# Exploring a minibinder against a single-stranded DNA-binding protein

The target is a single-stranded DNA-binding protein from Actinomycetota.

Target sequence: MTSKNTPSKSKDKKRDQTQDQIDLSLNDVLLRGRVSAPATVKELPSGDKVVEFRLIITRTDRDGVDTLDIAAWSAKSRKTALSLKGDEWVEISGSVHRRFWQAPTGLASRWQVEALEISRL

Starting binder sequence: NALLELRELIENFLNTVYPQFGYYAPPNKEKESFELFLKALETGDPEELRKFLESKNAKKEFIEVFFKQWEEYLPELKKKYEEYKKEQ

Structure prediction before any mutation:
């Protein structure tokens, strides 16, 4: 007794269109947390300025907190970030990016949230 | 959509430069100087783009890497720029 397999008549579905050229990426985050400590300003070799701080977010599924590095680049978000005090509650919308630099042991990296908007709660 | 592809290519170019200095390009950086990129591609002379970087107090090392990577990307940039012009 032979079971009837559908032969792989799957021709791989051909894409009739340029679907493979459509970029489906999404990098969008929304965070609410407490500011860990006052922000710091850095000036990059490009001449761009960034304001950095850390955000503390209580975990929902286990004990403890997540501490996230936040970067504010626009003049508006930098001004807001510099005005924040430790323990203030904020909402941040933005995107997540990996930052790289050369260290004595080779290329190092860390993740950083780029704040598009920062709102006091 | 050649406009979107050109902007994406410029953003990709910027993200070959900035990470060498420890950061991604700031958000919307390609939009900030898009017209300067277009002029550089149209004329073949990126002098206004160089002056823009200097006006922002970019360090010499950054500018050197910027234009080194510019030369690497230039063939793709010009090809996409020509496609963009045809759609205008």
């Amino acid at each position: 007794m032979t079971s009837k397999n559908t032969p792989s008549k799957s021709k791989d579905k051909k894409r009739d269109q340029t679907q493979d050229q459509i970029d489906l990426s999404l990098n969008d985050v929304l965070l609410r947390g407490r500011v860990s400590a006052p922000a710091t300003v850095k000036e990059l070799p490009s001449g761009d300025k960034v304001v950095e701080f850390r955000l503390i977010i209580t975990r929902t599924d286990r004990d403890g907190v997540d501490t996230l590095d936040i970067a504010a680049w626009s003049a508006k978000s930098r001004k807001t970030a510099l005005s924040l005090k430790g323990d203030e509650w904020v909402e941040i919308s933005g995107s997540v990016h990996r930052r790289f630099w050369q260290a004595p042991t080779g290329l190092a990296s860390r993740w950083q949230v780029e704040a598009l908007e920062i709102s006091r709660l | 959509n050649a406009l979107l592809e050109l902007r994406e290519l410029i953003e990709n170019f910027l993200n070959t430069v900035y990470p060498q200095f420890g950061y991604y390009a700031p958000p919307n950086k390609e939009k900030e100087s898009f017209e300067l990129f277009l002029k550089a591609l149209e004329t073949g002379d990126p002098e206004e783009l160089r002056k823009f970087l200097e006006s922002k107090n970019a360090k010499k090392e950054f500018i050197e890497v910027f234009f080194k990577q510019w030369e690497e990307y230039l063939p793709e940039l010009k090809k996409k720029y020509e496609e963009y012009k045809k759609e205008q």

Every structure here is computed rather than measured, so read each effect on binding as a prediction.

## Round 1: F62L

What does F62L do to binding?

Result: It is predicted to impair binding. F62, in the binder's fourth helix, rests against target loop residues P45 and S46. With leucine there, the binder cannot be placed reliably, which suggests that this loop needs a broad aromatic face. The starting design remains the current lead.

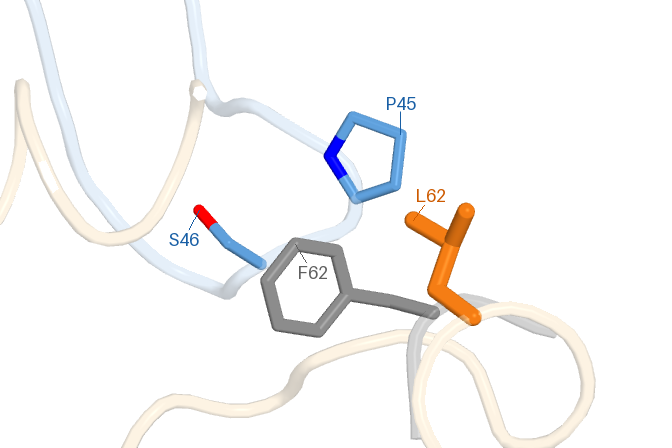
F62L overlaid on the earlier pose by target P45 and S46, with the old side chain gray, the new one orange and target residues blue. Here and below, any dashes link polar atoms that lie close in one sampled model; some don't hold up in repeat predictions, and the text doesn't count them.

## Round 2: K56R and A58Q

Say we introduce K56R and A58Q together: gain, loss or no real change?

Result: A predicted loss. Binder K56, in helix 3, grazes target S46 and G47, while binder loop residue A58 sits against S46. The variant has no dependable pose. Glutamine may crowd the target loop, but either mutation could be responsible.

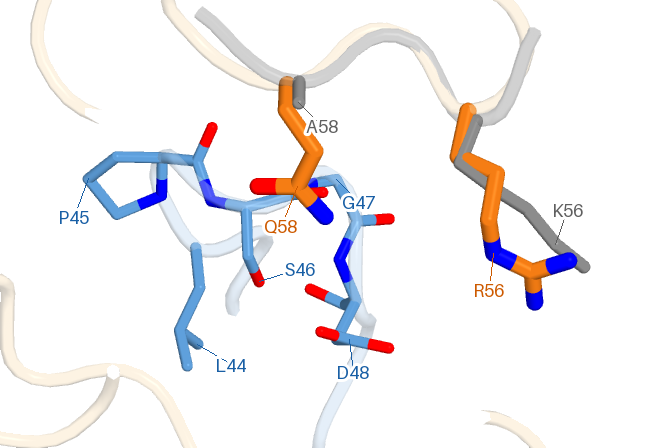
A58Q and K56R overlaid on the earlier pose, with target L44 through D48.

## Round 3: A58S and F62N

How would A58S with F62N change the interaction?

Result: They are expected to weaken it. Both original side chains lie against the target's P45–S46 loop, and their polar replacements leave the binder's placement uncertain. Losing nonpolar cover is a plausible cause, though the two effects cannot be separated.

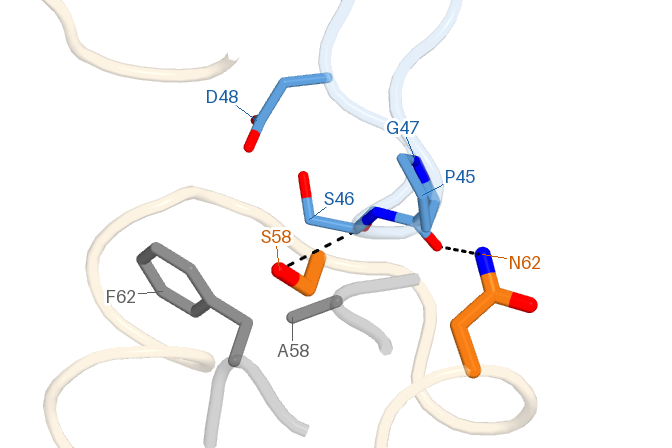
A58S and F62N beside target P45, S46, G47 and D48.

## Round 4: N57S and F62L

Does N57S with F62L strengthen or weaken the complex?

Result: It weakens the modelled complex. Binder loop residue N57 only brushes target E43, P45 and G47. Serine there does not make up for removing the F62 ring, and again no reliable pose emerges.

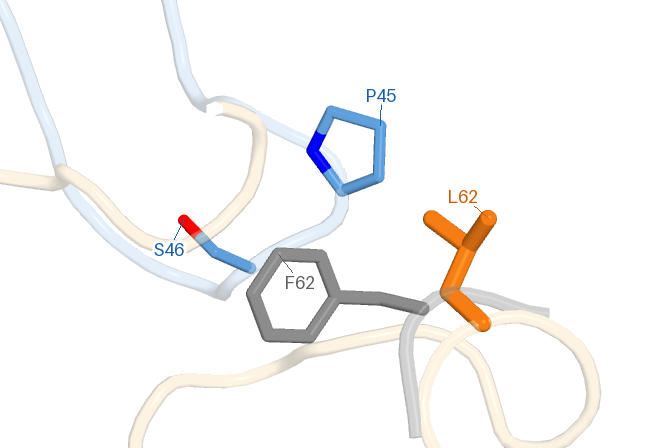
F62L overlaid on the earlier pose, next to target P45 and S46.

## Round 5: Y23V

With Y23V, would the binder hold the target more firmly?

Result: No, about as firmly as before, by prediction. Binder loop residue Y23 hydrogen-bonds to target K42, E52 and R99 and lies against L44, W73 and R99. Valine keeps only the L44 contact, while binder Y24 trades a bond to the target's R98 backbone for packing against R99. The contacts do not clearly explain why so much can go at no evident cost. The current lead keeps tyrosine.

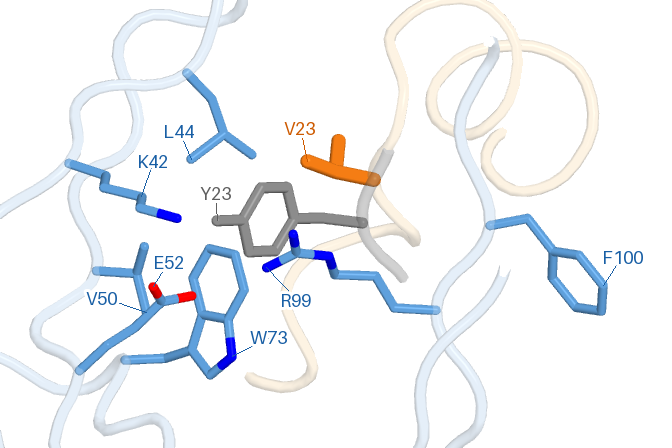
Y23V among target K42, L44, V50, E52, W73, R99 and F100.

## Round 6: K56N

Does the K56N variant bind less or more avidly than the current lead?

Result: Less avidly, as computed. Binder K56 makes only glancing contact with target S46 and G47, yet asparagine leaves the pose uncertain. Such light contacts do not account for the loss.

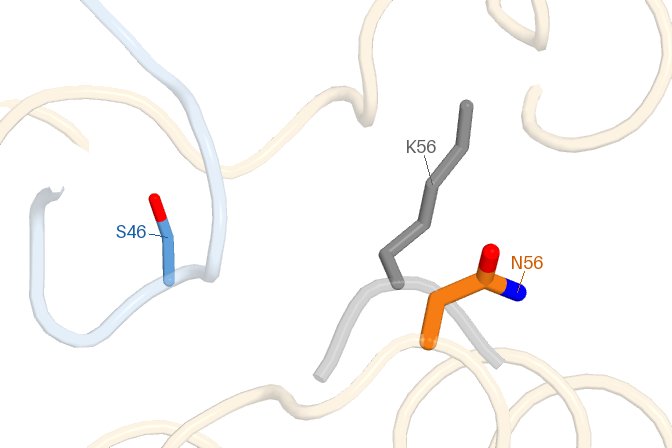
K56N overlaid on the earlier pose, near target S46.

## Round 7: P19A and K29R

What do P19A and K29R together do to binding?

Result: They enhance predicted binding. In binder helix 1, P19 skims target F100, and alanine also brushes W101. In helix 2, arginine preserves the lysine's salt bridge to target D48.

Binder Y18 gains contact with target L44, and binder Y24 gains packing and a hydrogen bond with target W73. Hydrogen bonds disappear between binder Y23 and target K42 and R99, and between binder Y24 and the target's R98 backbone. Removing proline may relax the helix, but neither mutation is tested alone. Both enter the current lead.

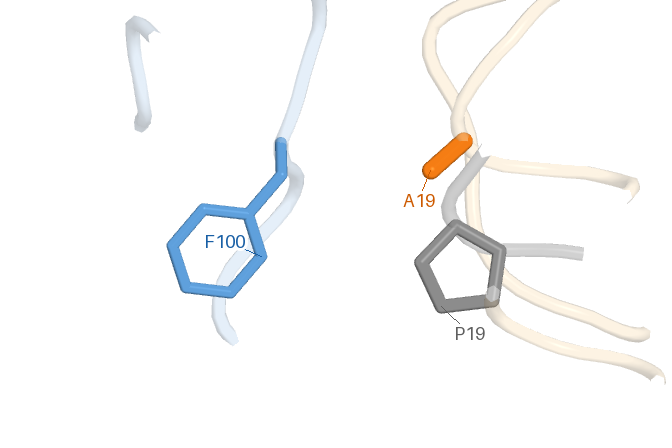
P19A beside target F100.

## Round 8: Y23A

Say we build in Y23A: gain, loss or no real change?

Result: A computed loss. Binder Y23 now touches target L44, V50, W73 and R99 and hydrogen-bonds to E52. Alanine reaches only L44, the pose shifts, and binder Y24 loses its bond to target W73. Since valine is tolerated in the starting design, this position may need some hydrophobic bulk more than it needs a hydroxyl.

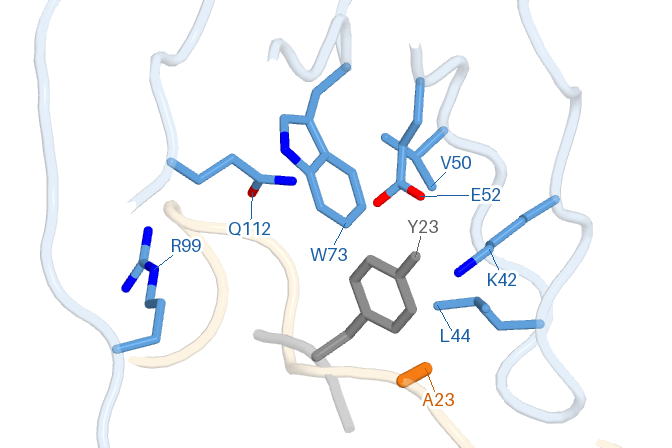
Y23A among target K42, L44, V50, E52, W73, R99 and Q112.

## Round 9: N12L

How would N12L change the interaction with the target?

Result: It is predicted to strengthen it greatly. N12, in binder helix 1, has no lasting target contact, whereas leucine settles against the target strand at F100, W101 and Q102. Burying a hydrophobic side chain against those aromatic residues probably adds an anchor.

Binder T16 gains a hydrogen bond to the target's Q102 backbone, and binder A19 closes onto target W101. In exchange, target R99 loses its bond to the binder's G22 backbone and its packing with binder Y23, and binder Y24 loses its bond to target W73. N12L joins the current lead.

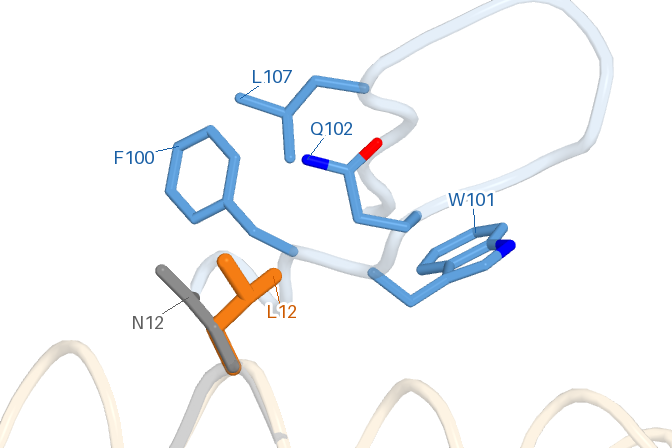
N12L with target F100, W101, Q102 and L107, the old binder overlaid on the new pose.

## Round 10: F62D

Does F62D strengthen or weaken the complex?

Result: It sharply weakens the modelled complex, leaving no trustworthy pose. Aspartate puts a charge where the binder's ring covers target P45 and S46. Aromatic rings stack well on proline, which may explain why every variant lacking F62 fares worse.

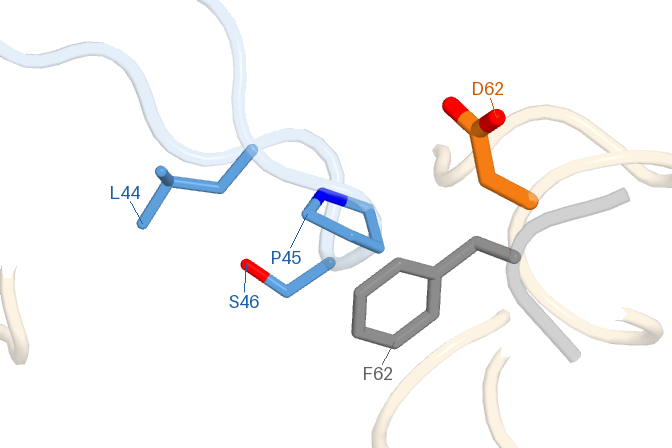
F62D beside target L44, P45 and S46.

## Round 11: Y73F

Given Y73F, would the binder hold on more firmly?

Result: Yes, more firmly, by prediction. Binder position 73, in helix 4, only grazes target Q102 with or without its hydroxyl. Elsewhere, binder N15 gains a hydrogen bond to target R99. The local contacts do not explain the gain, so the effect may be indirect. Y73F is carried forward.

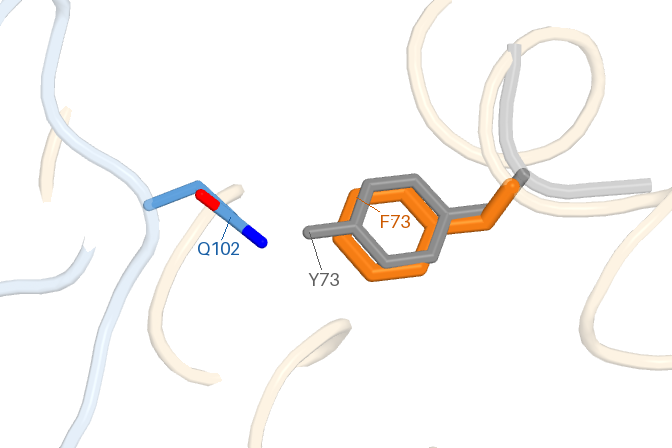
Binder Y73F near target Q102.

## Round 12: A58T

Can you tell whether the A58T variant binds less or more avidly?

Result: Less avidly, as modelled. Threonine keeps alanine's contact with target S46 and adds a hydrogen bond to its backbone, but binder N15 loses its bond to target R99. A larger side chain may fit awkwardly in this binder loop, even when it brings a new bond.

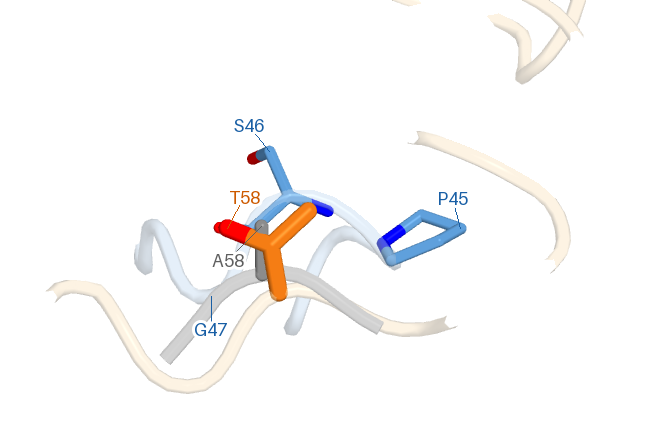
A58T beside target P45, S46 and G47.

## Round 13: E72K

What effect does E72K have on binding?

Result: It leaves predicted binding about the same. Neither glutamate nor lysine at this site in binder helix 4 contacts the target consistently, which probably makes the charge reversal harmless. The current lead keeps E72.

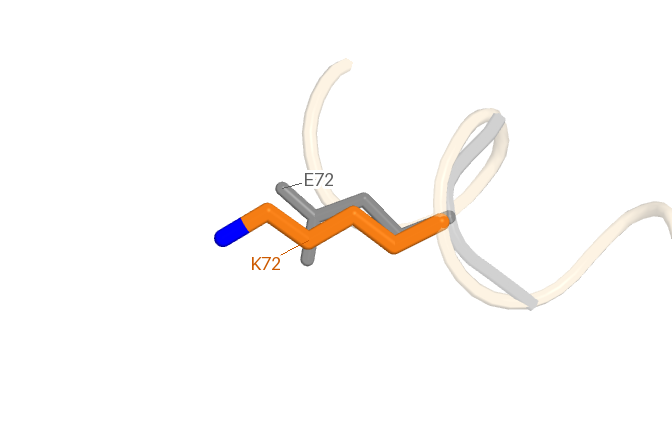
E72K, with no target residue close enough to draw.

## Round 14: A19V

Say we make A19V: gain, loss or no real change?

Result: An expected loss. Valine meets target W101 just as alanine does, but binder L12 parts from target Q102, and binder N15 and Y23 lose their respective hydrogen bonds to target R99 and E52. The branched side chain may be too bulky for helix 1 to sit snugly.

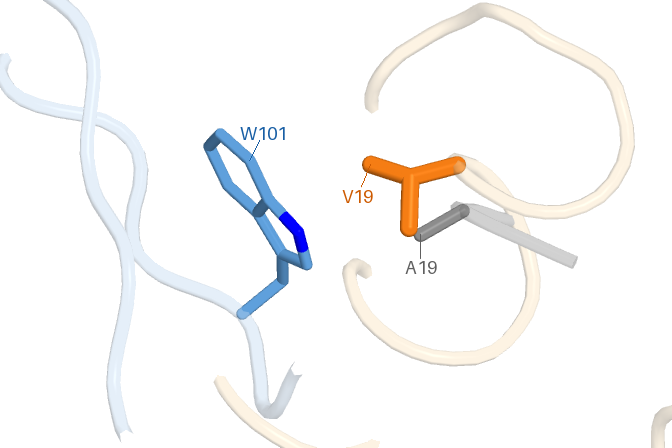
A19V against target W101.

## Round 15: A25S

How would A25S alter the interaction?

Result: It is predicted to weaken it. Binder loop residue 25 hydrogen-bonds to target R99 through its backbone, and serine preserves that bond. However, binder N15 loses its bond to the same arginine, so the added hydroxyl may disturb the arrangement around it.

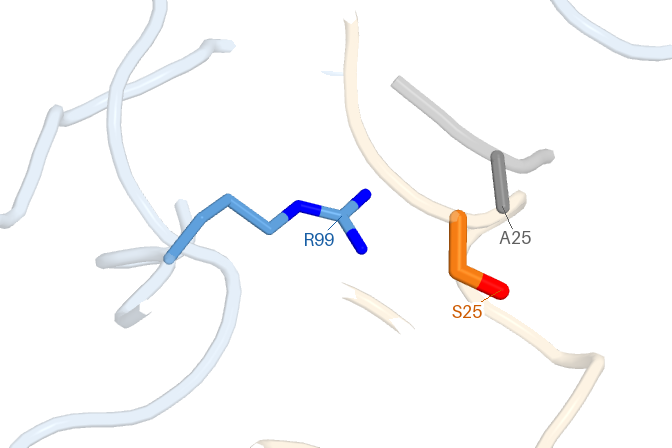
A25S beside target R99.

## Round 16: Y24P

Does Y24P strengthen or weaken the complex?

Result: It greatly weakens the computed complex. In the current lead, loop residue Y24 spreads across target R99, W101, R110 and Q112. Proline reaches only R99 and W101. The lost coverage is a likely cause, and proline's rigid backbone may also strain the loop.

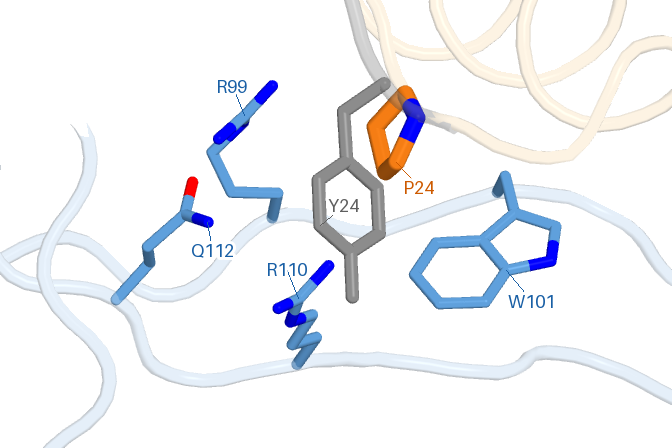
Y24P with target R99, W101, R110 and Q112.

## Round 17: L12E

With L12E, would the binder grip the target more firmly?

Result: No, far less firmly, by prediction. Binder L12 nestles among target F100, W101, Q102 and L107, while glutamate makes no lasting contact, probably because burying its charge there is costly.

The pose shifts, and binder N15 and T16 lose their hydrogen bonds to the target's R99–Q102 stretch. Binder G22 and Y23 regain contact with target R99, and binder Y18 leans onto target D48, but these do not compensate.

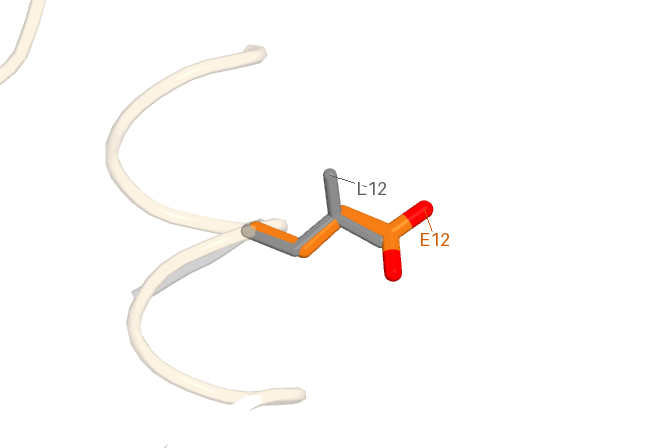
L12E with the old binder overlaid on the new pose and no target residue near enough to draw.

## Round 18: P26I

Would you say the P26I variant binds less or more avidly?

Result: Much less avidly, as modelled. Binder loop residue P26 sits against target D48 and W73, whereas isoleucine meets R99 instead. Binder P27 picks up target D48, but binder Y23 loses hydrogen bonds to target E52 and Q112, as does binder N15 to target R99. Proline probably holds the loop in a shape that positions its neighbors.

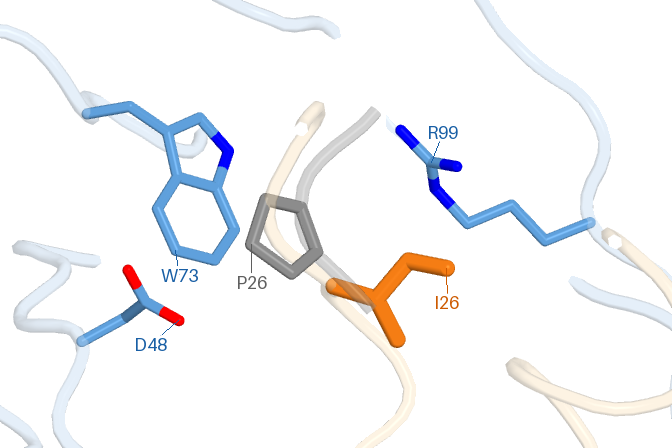
P26I with target D48, W73 and R99.

## Round 19: A19G

What does A19G do to binding?

Result: It severely impairs predicted binding. Glycine removes the binder methyl group that rests on target W101, and its flexibility may loosen helix 1. With valine also faring worse, alanine appears to be the size that fits.

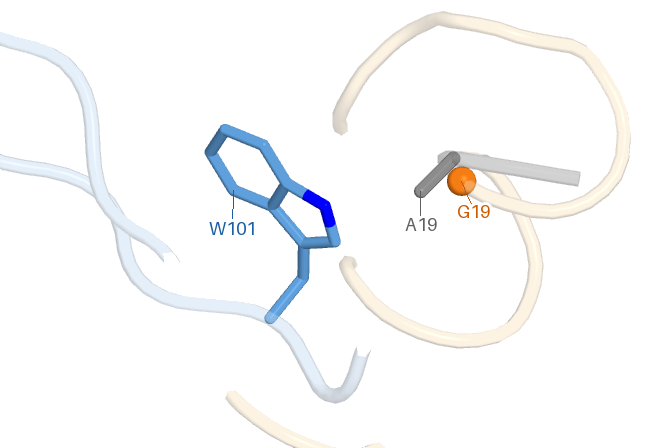
A19G beside target W101.

## What this target wants from a binder

The best design carries N12L, P19A, K29R and Y73F. It is predicted to bind far better than the start, with a confidently modelled interface.

Final binder sequence: NALLELRELIELFLNTVYAQFGYYAPPNREKESFELFLKALETGDPEELRKFLESKNAKKEFIEVFFKQWEEFLPELKKKYEEYKKEQ

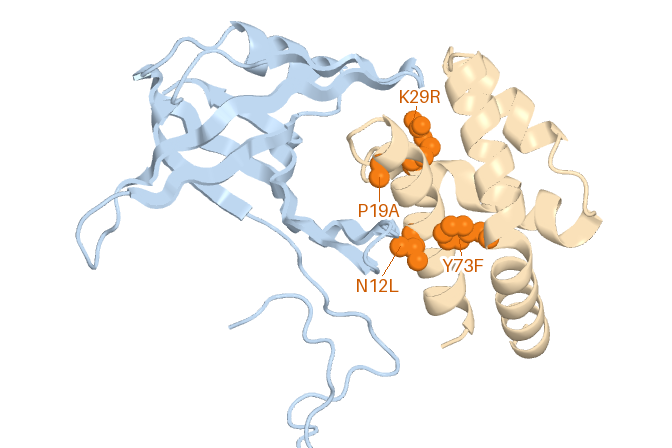
The final complex, with the target pale blue, the binder pale orange and side chains that differ from the start as orange spheres.

Along the target's F100–Q102 strand, the predictions favor a closely fitted helix. Hydrophobic binder L12 anchors it, small A19 rests on target W101, and binder N15 and T16 hydrogen-bond to the strand's backbone. Avoid asparagine or glutamate at 12, and glycine or valine at 19. Phenylalanine is favored over tyrosine at binder position 73, for reasons that remain unclear.

Across the target's strands, they favor a shaped binder loop with hydrophobic bulk at 23, a broad aromatic side chain at 24, alanine at 25 and proline at 26, against target W73. Avoid alanine at 23, proline at 24, serine at 25 and isoleucine at 26. Binder Y18 and R29 supply polar partners for target D48, though their individual worth is untested.

At the target's P45–S46 loop, the predictions favor the binder's aromatic F62 and compact A58, with K56 retained nearby. Avoid enlarging position 58 or trading the ring at 62 for a smaller, polar or charged side chain.